# Exploring a minibinder interface on a plasmid stabilization protein

The surface covered by this binder combines hydrophobic side chains from the target's helices and a neighbouring strand with polar and charged groups. The target is a plasmid stabilization system protein from Cyanophyceae, and the 76-residue minibinder meets it with two helices.

Target sequence: MAFRVEISPSALTDAEEAFLYMQKDSSLNAEEWYNGLVNAILSLENLPNRCPLASESEEIGREIRQLIYKRYRILFSVSEEIVQVLRIRHTARDWLSSDEL

Starting binder sequence: SQLAEDKARIKRIFAEIAQLLTRGRQLKDMIENGTGDVDAARAELAEVKRRKRAAKRRLEVALDIDFQHMKAAEAQ

Folding the sequences together gives this model.
């Protein structure tokens, strides 16, 4: 059964900021990264629970899963038949707090 | 299939947004540096912003989501 994939406004903003950041060095690399990110996000319609829980889950008290894509964490939750992408963060950044979700 | 066509449409909208982000950055750099025709760059930047808003509305329809409702949920 396929899940419906939603993207939060915060996650969309995260993706745009990452795209613009990478574009300063290479427009081609940023474009390729962005297209692959979109594909990775849409892939979550299938078997989203295959992705491991993010470390933030225990501290926040929510089941937050992550998919690693090109040194970024796609952070999402799964509820019934919906995947909600919450944030997109570089792997080198600190873990999210509940205030940032 | 219908699902494949929906994904293709979503990907095209995201690609359009990326192109608009790129052009917007180029125009902002021209304005900040005072290079080229700054008045024309300001006018084009306004158009780029309008097109990006329109593309995001089309994205809401294609994904069957409501950014305004999600924004309210995020603020809680």
């Amino acid at each position: 059964m396929a899940f419906r994939v939603e993207i939060s406004p915060s996650a969309l903003t995260d993706a745009e900021e990452a795209f613009l950041y990478m574009q300063k060095d290479s427009s081609l690399n940023a474009e390729e990264w962005y297209n692959g990110l979109v594909n990775a996000i849409l892939s979550l319609e299938n078997l989203p629970n295959r992705c491991p829980l993010a470390s933030e889950s225990e501290e926040i008290g929510r089941e937050i899963r992550q998919l690693i894509y090109k040194r970024y964490r796609i952070l999402f939750s799964v509820s019934e038949e919906i995947v909600q992408v919450l944030r997109i963060r570089h792997t080198a950044r600190d873990w999210l707090s509940s205030d940032e979700l | 299939s219908q699902l494949a066509e929906d994904k293709a449409r979503i990907k095209r909208i995201f690609a359009e947004i990326a192109q608009l982000l790129t052009r917007g950055r180029q125009l902002k750099d021209m304005i900040e540096n005072g290079t080229g025709d700054v008045d024309a760059a300001r006018a084009e930047l306004a158009e780029v912003k309008r097109r990006k808003r329109a593309a995001k509305r089309r994205l809401e329809v294609a994904l069957d989501i409501d950014f305004q409702h999600m924004k309210a949920a995020e603020a809680q």

All structures and binding outcomes described here come from computation, not experiment.

Initially, binder helix 1 lies across target Phe19, Leu20, Tyr34, Val38 and Leu42, while helix 2 covers target Ile7, Pro9 and Leu12. Each mutant is made from, and compared with, the best design so far, called the reference.

## 1. K56H

What does K56H in helix 2 do? Predicted affinity increases, and this mutant becomes the reference.

Binder Lys56 rests against target Leu12 and forms a salt bridge with Glu16. Histidine keeps both partners, now reaching Glu16 through a hydrogen bond. Binder Ile17, Leu59 and Leu63 also gain contacts, so the shorter side chain may let both helices settle closer.

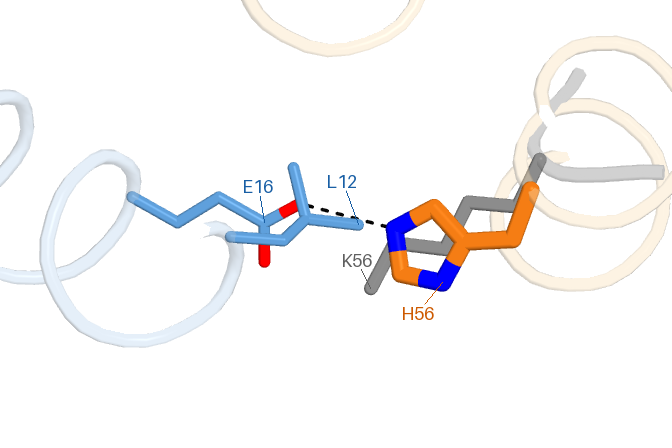
K56H beside target Leu12 and Glu16, with the old side chain gray, the new one orange and target residues blue. Throughout, dashed lines are the polar contacts of just the one model drawn; the description keeps to bonds found in a majority of the models.

## 2. A18P

How does A18P in helix 1 fare? Predicted binding is about the same, so alanine stays.

Both residues sit against target Phe19 and Tyr34. Proline often strains a helix because it lacks a backbone amide hydrogen, but no net cost is apparent here.

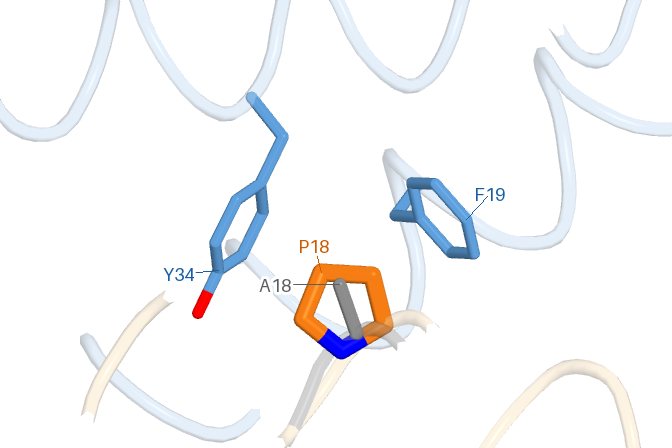
A18P with target Phe19 and Tyr34.

## 3. A15W

What follows from the much larger side chain of A15W in helix 1? Predicted affinity hardly moves, and the reference stands.

Binder Ala15 only grazes target Tyr34, whereas tryptophan lies against Glu31 and Asn35. Covering these polar residues with a largely nonpolar ring may offer little reward.

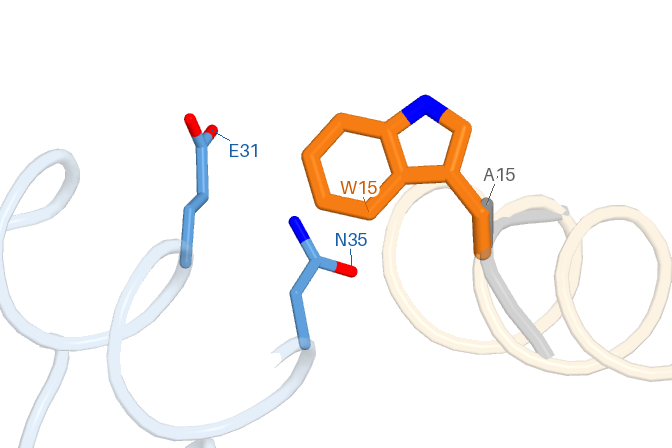
A15W with target Glu31 and Asn35.

## 4. E74N

Does E74N, near the end of helix 2, matter? The mutant is a comparable predicted binder and is not kept.

In the reference, binder Glu74 only skims target Ser8, Pro9 and Ser10. Asparagine makes similarly faint contact with target Leu101, so there seems to be little to lose or gain.

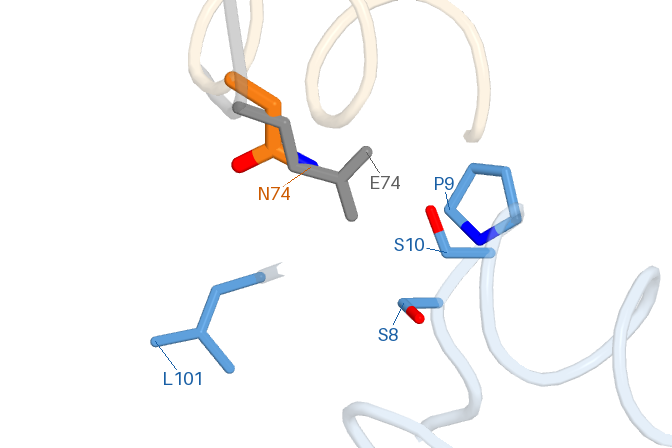
E74N with target Ser8, Pro9, Ser10 and Leu101.

## 5. L21N/H56I

What happens with L21N/H56I, one replacement in each helix? Predicted affinity decreases sharply, and both are discarded.

Binder Leu21 nestles among target Glu16, Phe19 and Leu20, while binder His56 touches Leu12 and hydrogen-bonds to Glu16. The mutant cannot be placed reliably on the target, so its contacts are unknown. Asparagine probably suits the hydrophobic patch poorly, and isoleucine's side chain cannot hydrogen-bond, but the two effects cannot be separated.

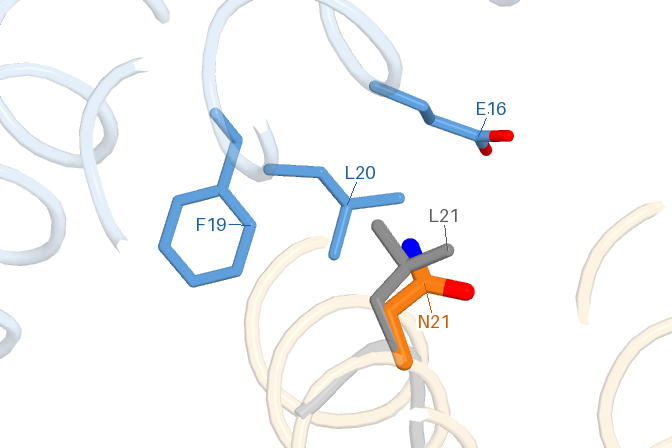
L21N, with the mutant overlaid on the earlier pose, beside target Glu16, Phe19 and Leu20.

## 6. F14L/K71I

How does F14L/K71I, again spanning both helices, compare? It is a poorer predicted binder, so the reference holds.

Leucine at binder position 14 still meets target Tyr34 and Val38, but the backbone hydrogen bond to Tyr34 disappears. Binder Lys71 leans on target Pro9, whereas isoleucine finds no lasting partner. The binder also shifts, gaining a salt bridge to target Arg4 while giving up some packing on Leu12, Gln23 and Leu42. Either replacement could be responsible.

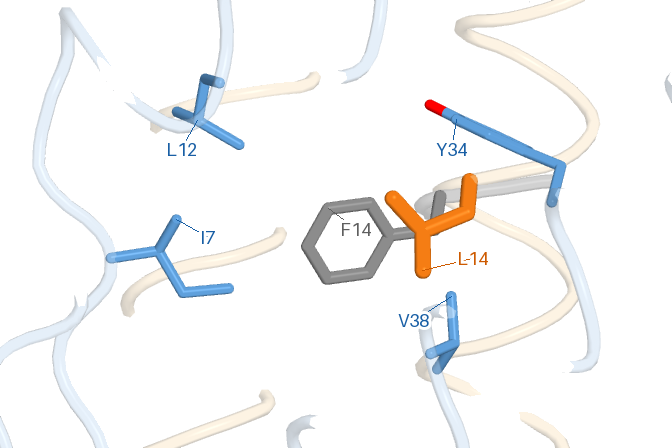
F14L with target Ile7, Leu12, Tyr34 and Val38.

## 7. F14M/M70R

What about F14M/M70R, in helices 1 and 2 respectively? The pair is predicted to boost binding and is carried forward.

Binder Met14 preserves the packing with target Tyr34 and Val38 and the backbone hydrogen bond. Binder Met70 lies against target Glu6 and Pro9, but in the mutant's shifted pose Arg70 forms a salt bridge with Glu45 and a hydrogen bond to the Phe3 backbone. Binder Asp64 also pairs with target Arg4. These polar links plausibly outweigh packing lost elsewhere, although neither replacement is tested alone.

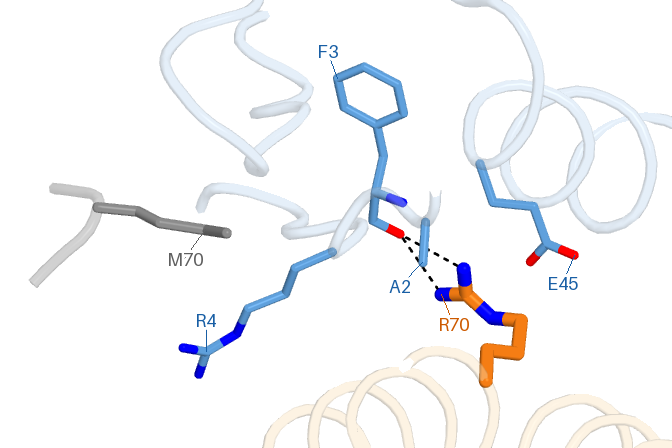
M70R, with the old binder overlaid on the new pose, beside target Ala2, Phe3, Arg4 and Glu45.

## 8. M14F/A18P

What comes of M14F/A18P, both in helix 1? The mutant is more likely to bind, by the model, and becomes the reference.

Binder Phe14 keeps methionine's contacts and adds target Ile7, while Pro18 takes alanine's place against Phe19 and Tyr34. Binder Lys11 and Ile17 regain packing on target Leu42 and Glu16, respectively. The aromatic ring may fill its site more fully. A18P alone is neutral in mutant 2, but that is a different pose, so proline could contribute here.

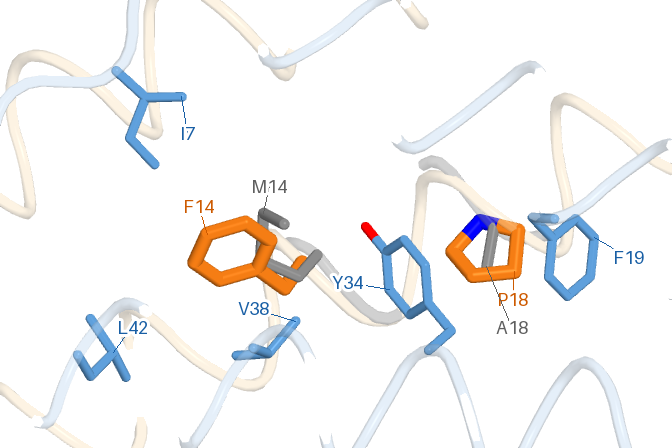
M14F/A18P with target Ile7, Phe19, Tyr34, Val38 and Leu42.

## 9. L21F/E74D

Does L21F/E74D, enlarging a helix 1 side chain and shortening one in helix 2, change things? Predicted affinity stays about level, and neither is retained.

Binder Phe21 meets target Glu16, Phe19 and Leu20 just as leucine does, suggesting room for either hydrophobic residue. Binder Glu74 now hydrogen-bonds to the backbones of target Met1 and Ala2, and aspartate keeps only the Ala2 bond. New bonds from binder His56 and Glu60 to the target Ile7 backbone may offset the losses, which include the His56 bond to Glu16.

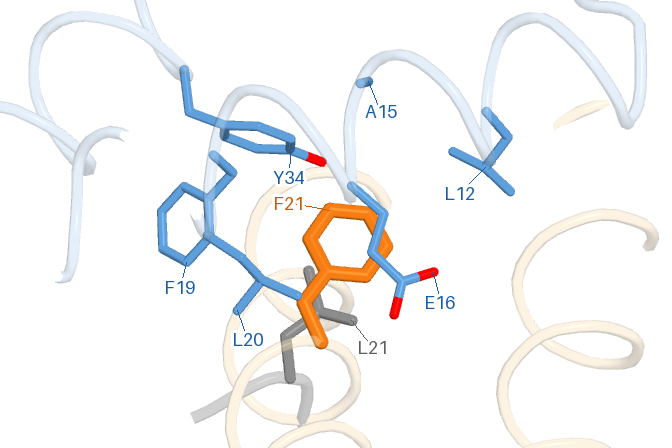
L21F with target Leu12, Ala15, Glu16, Phe19, Leu20 and Tyr34.

## 10. R70W

What is the effect of R70W in helix 2? It is predicted to diminish binding, so arginine remains.

Tryptophan touches target Ala2 and Glu45 but lacks arginine's salt bridge to Glu45 and its hydrogen bond to the Phe3 backbone. Binder Glu74 also loses its bond to target Met1. Charge and hydrogen bonding appear to matter more here than bulk.

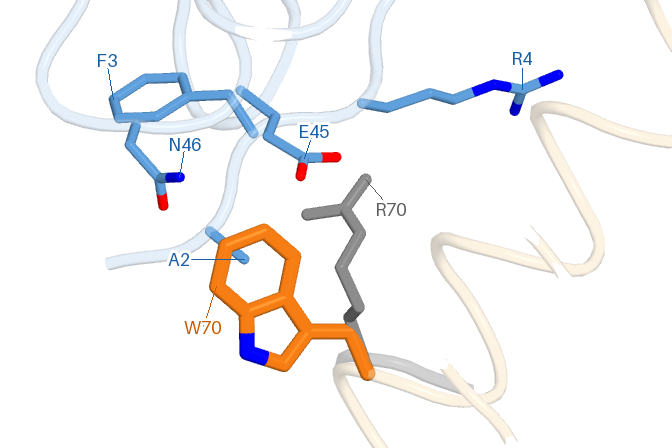
R70W with target Ala2, Phe3, Arg4, Glu45 and Asn46.

## 11. R25E/D66G

How does R25E/D66G, altering a charge on each helix, perform? The mutant is about as likely to bind, by the model, and the reference is unchanged.

Binder Glu25 still rests on target Leu20 but loses arginine's hydrogen bonds to Gln23 and the Leu20 backbone. Glycine at binder position 66 removes a negative charge close to target Glu45. Relief of that repulsion might balance the lost bonds, or both effects might be small.

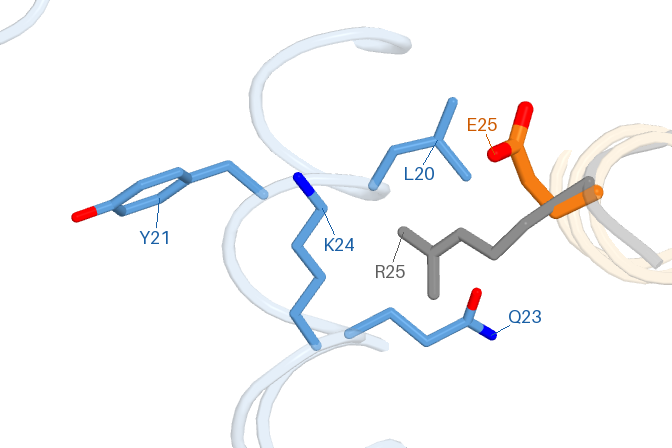
R25E with target Leu20, Tyr21, Gln23 and Lys24.

## 12. P18R

What does P18R do in helix 1? Predicted binding is essentially unchanged, and proline stays.

Arginine maintains the contacts with target Phe19 and Tyr34 and adds a salt bridge to Glu31. The cost of ordering and partly dehydrating a flexible side chain may cancel that attraction.

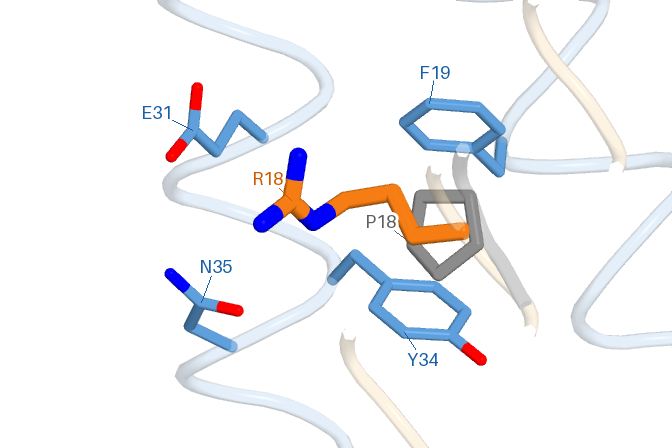
P18R with target Phe19, Glu31, Tyr34 and Asn35.

## 13. K11Q/L63A

Where does K11Q/L63A, in helices 1 and 2, leave the design? Predicted affinity decreases, and the pair is dropped.

Binder Gln11 retains lysine's hydrogen bond to target Asn39 but not its packing on Leu42. Binder Leu63 covers target Ile7, whereas alanine merely brushes Arg4. Binder Phe14 also loses its backbone hydrogen bond to target Tyr34. Reduced hydrophobic contact is a likely cause, though each replacement's share is unknown.

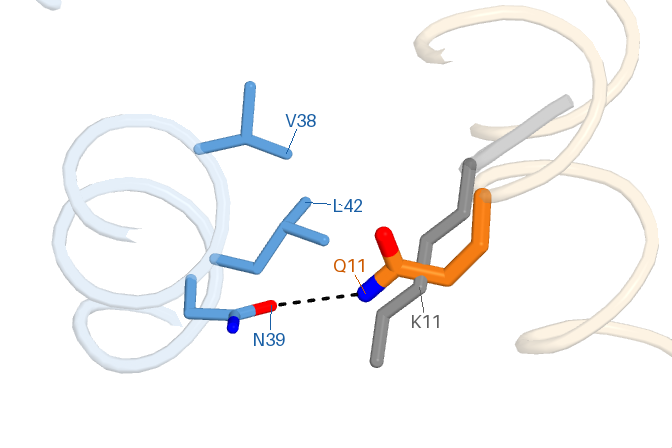
K11Q with target Val38, Asn39 and Leu42.

## 14. P18R/F67Y

What results from P18R/F67Y, with one change on each helix? This is a similar predicted binder, and the reference is retained.

Binder Arg18 again adds a salt bridge to target Glu31. Binder Tyr67 keeps phenylalanine's packing on target Ala2, Phe3 and Arg4, and meets Glu81 through a hydrogen bond instead of packing. The site seems to accept either ring, with no evident gain from the added polar contacts.

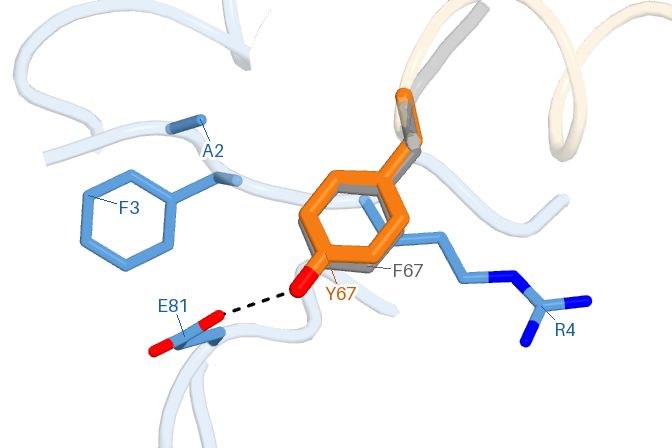
F67Y with target Ala2, Phe3, Arg4 and Glu81.

## 15. I17S/R25M

How does helix 1 respond to I17S/R25M? The mutant is less likely to bind, by the model, and is set aside.

Binder Ser17 stays against target Glu16, like isoleucine, and adds a hydrogen bond. Binder Met25 scarcely reaches target Leu20 and lacks arginine's hydrogen bonds. Among other rearrangements, binder Leu21 loses target Phe19. Since Glu25 keeps the Leu20 packing in the neutral mutant 11, that packing may matter more than the bonds, but removing Ile17 could also explain the result.

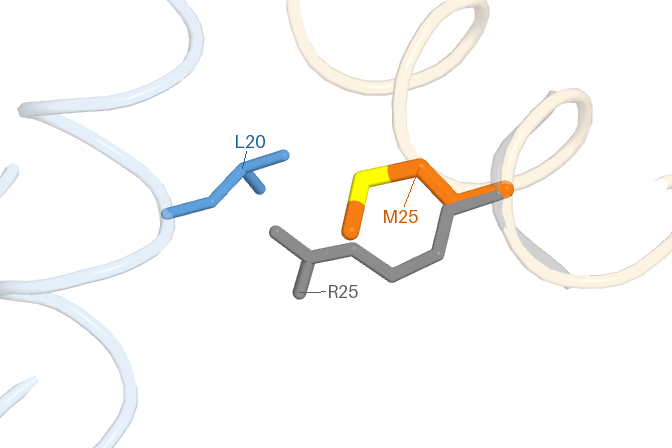
R25M, with the old binder overlaid on the new pose, beside target Leu20.

## 16. F67L

What does F67L in helix 2 bring? It gives a poorer predicted binder, so phenylalanine stays.

Leucine reaches target Ala2 and Arg4 but no longer Phe3 or Glu81. Nearby, binder Leu63 and Asp64 lose their packing on target Ile7 and Arg4, respectively. Together with the tolerance of tyrosine, this suggests that a broad aromatic ring helps seat this stretch of helix.

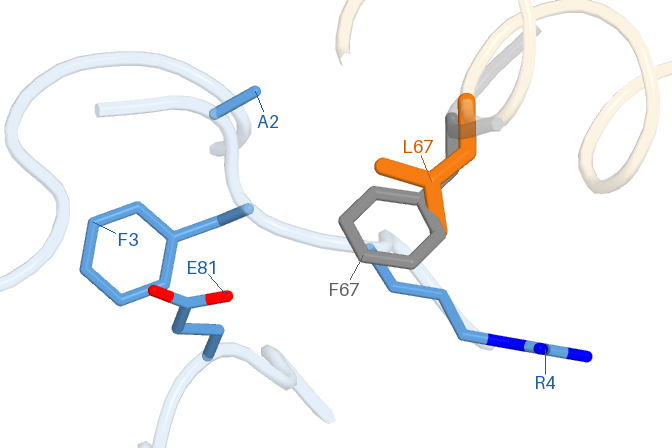
F67L with target Ala2, Phe3, Arg4 and Glu81.

## What this target wants from a binder

The best design is mutant 8, a far better predicted binder than the start. It carries A18P/K56H/M70R, with the original Phe14 restored.

Final binder sequence: SQLAEDKARIKRIFAEIPQLLTRGRQLKDMIENGTGDVDAARAELAEVKRRKRAAHRRLEVALDIDFQHRKAAEAQ

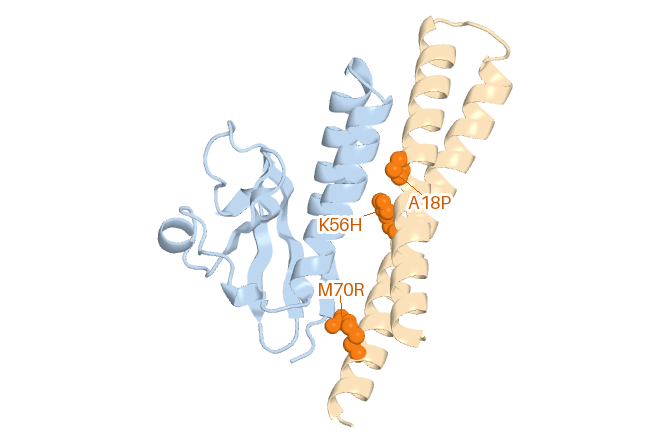
The final complex, with the target pale blue, the binder pale orange and side chains that differ from the start as orange spheres.

On binder helix 1, the predictions favor phenylalanine at position 14 against target Ile7, Tyr34 and Val38, and a sizeable hydrophobic residue at 21 against Phe19 and Leu20. They also favor side chains at 11, 17 and 25 large enough to pack on target Leu42, Glu16 and Leu20. These preferences are inferred from paired replacements.

On binder helix 2, single replacements support histidine at 56 beside target Leu12 and Glu16, an aromatic ring at 67 against the target's N-terminal segment, and arginine at 70 facing Glu45. Leucine at 63 probably helps cover target Ile7.

The predictions argue against shrinking these packing residues, trading Arg70 for uncharged bulk, or combining a polar residue at 21 with an aliphatic one at 56. Extra contacts from binder positions 15 and 18 to target Glu31 bring no clear predicted gain.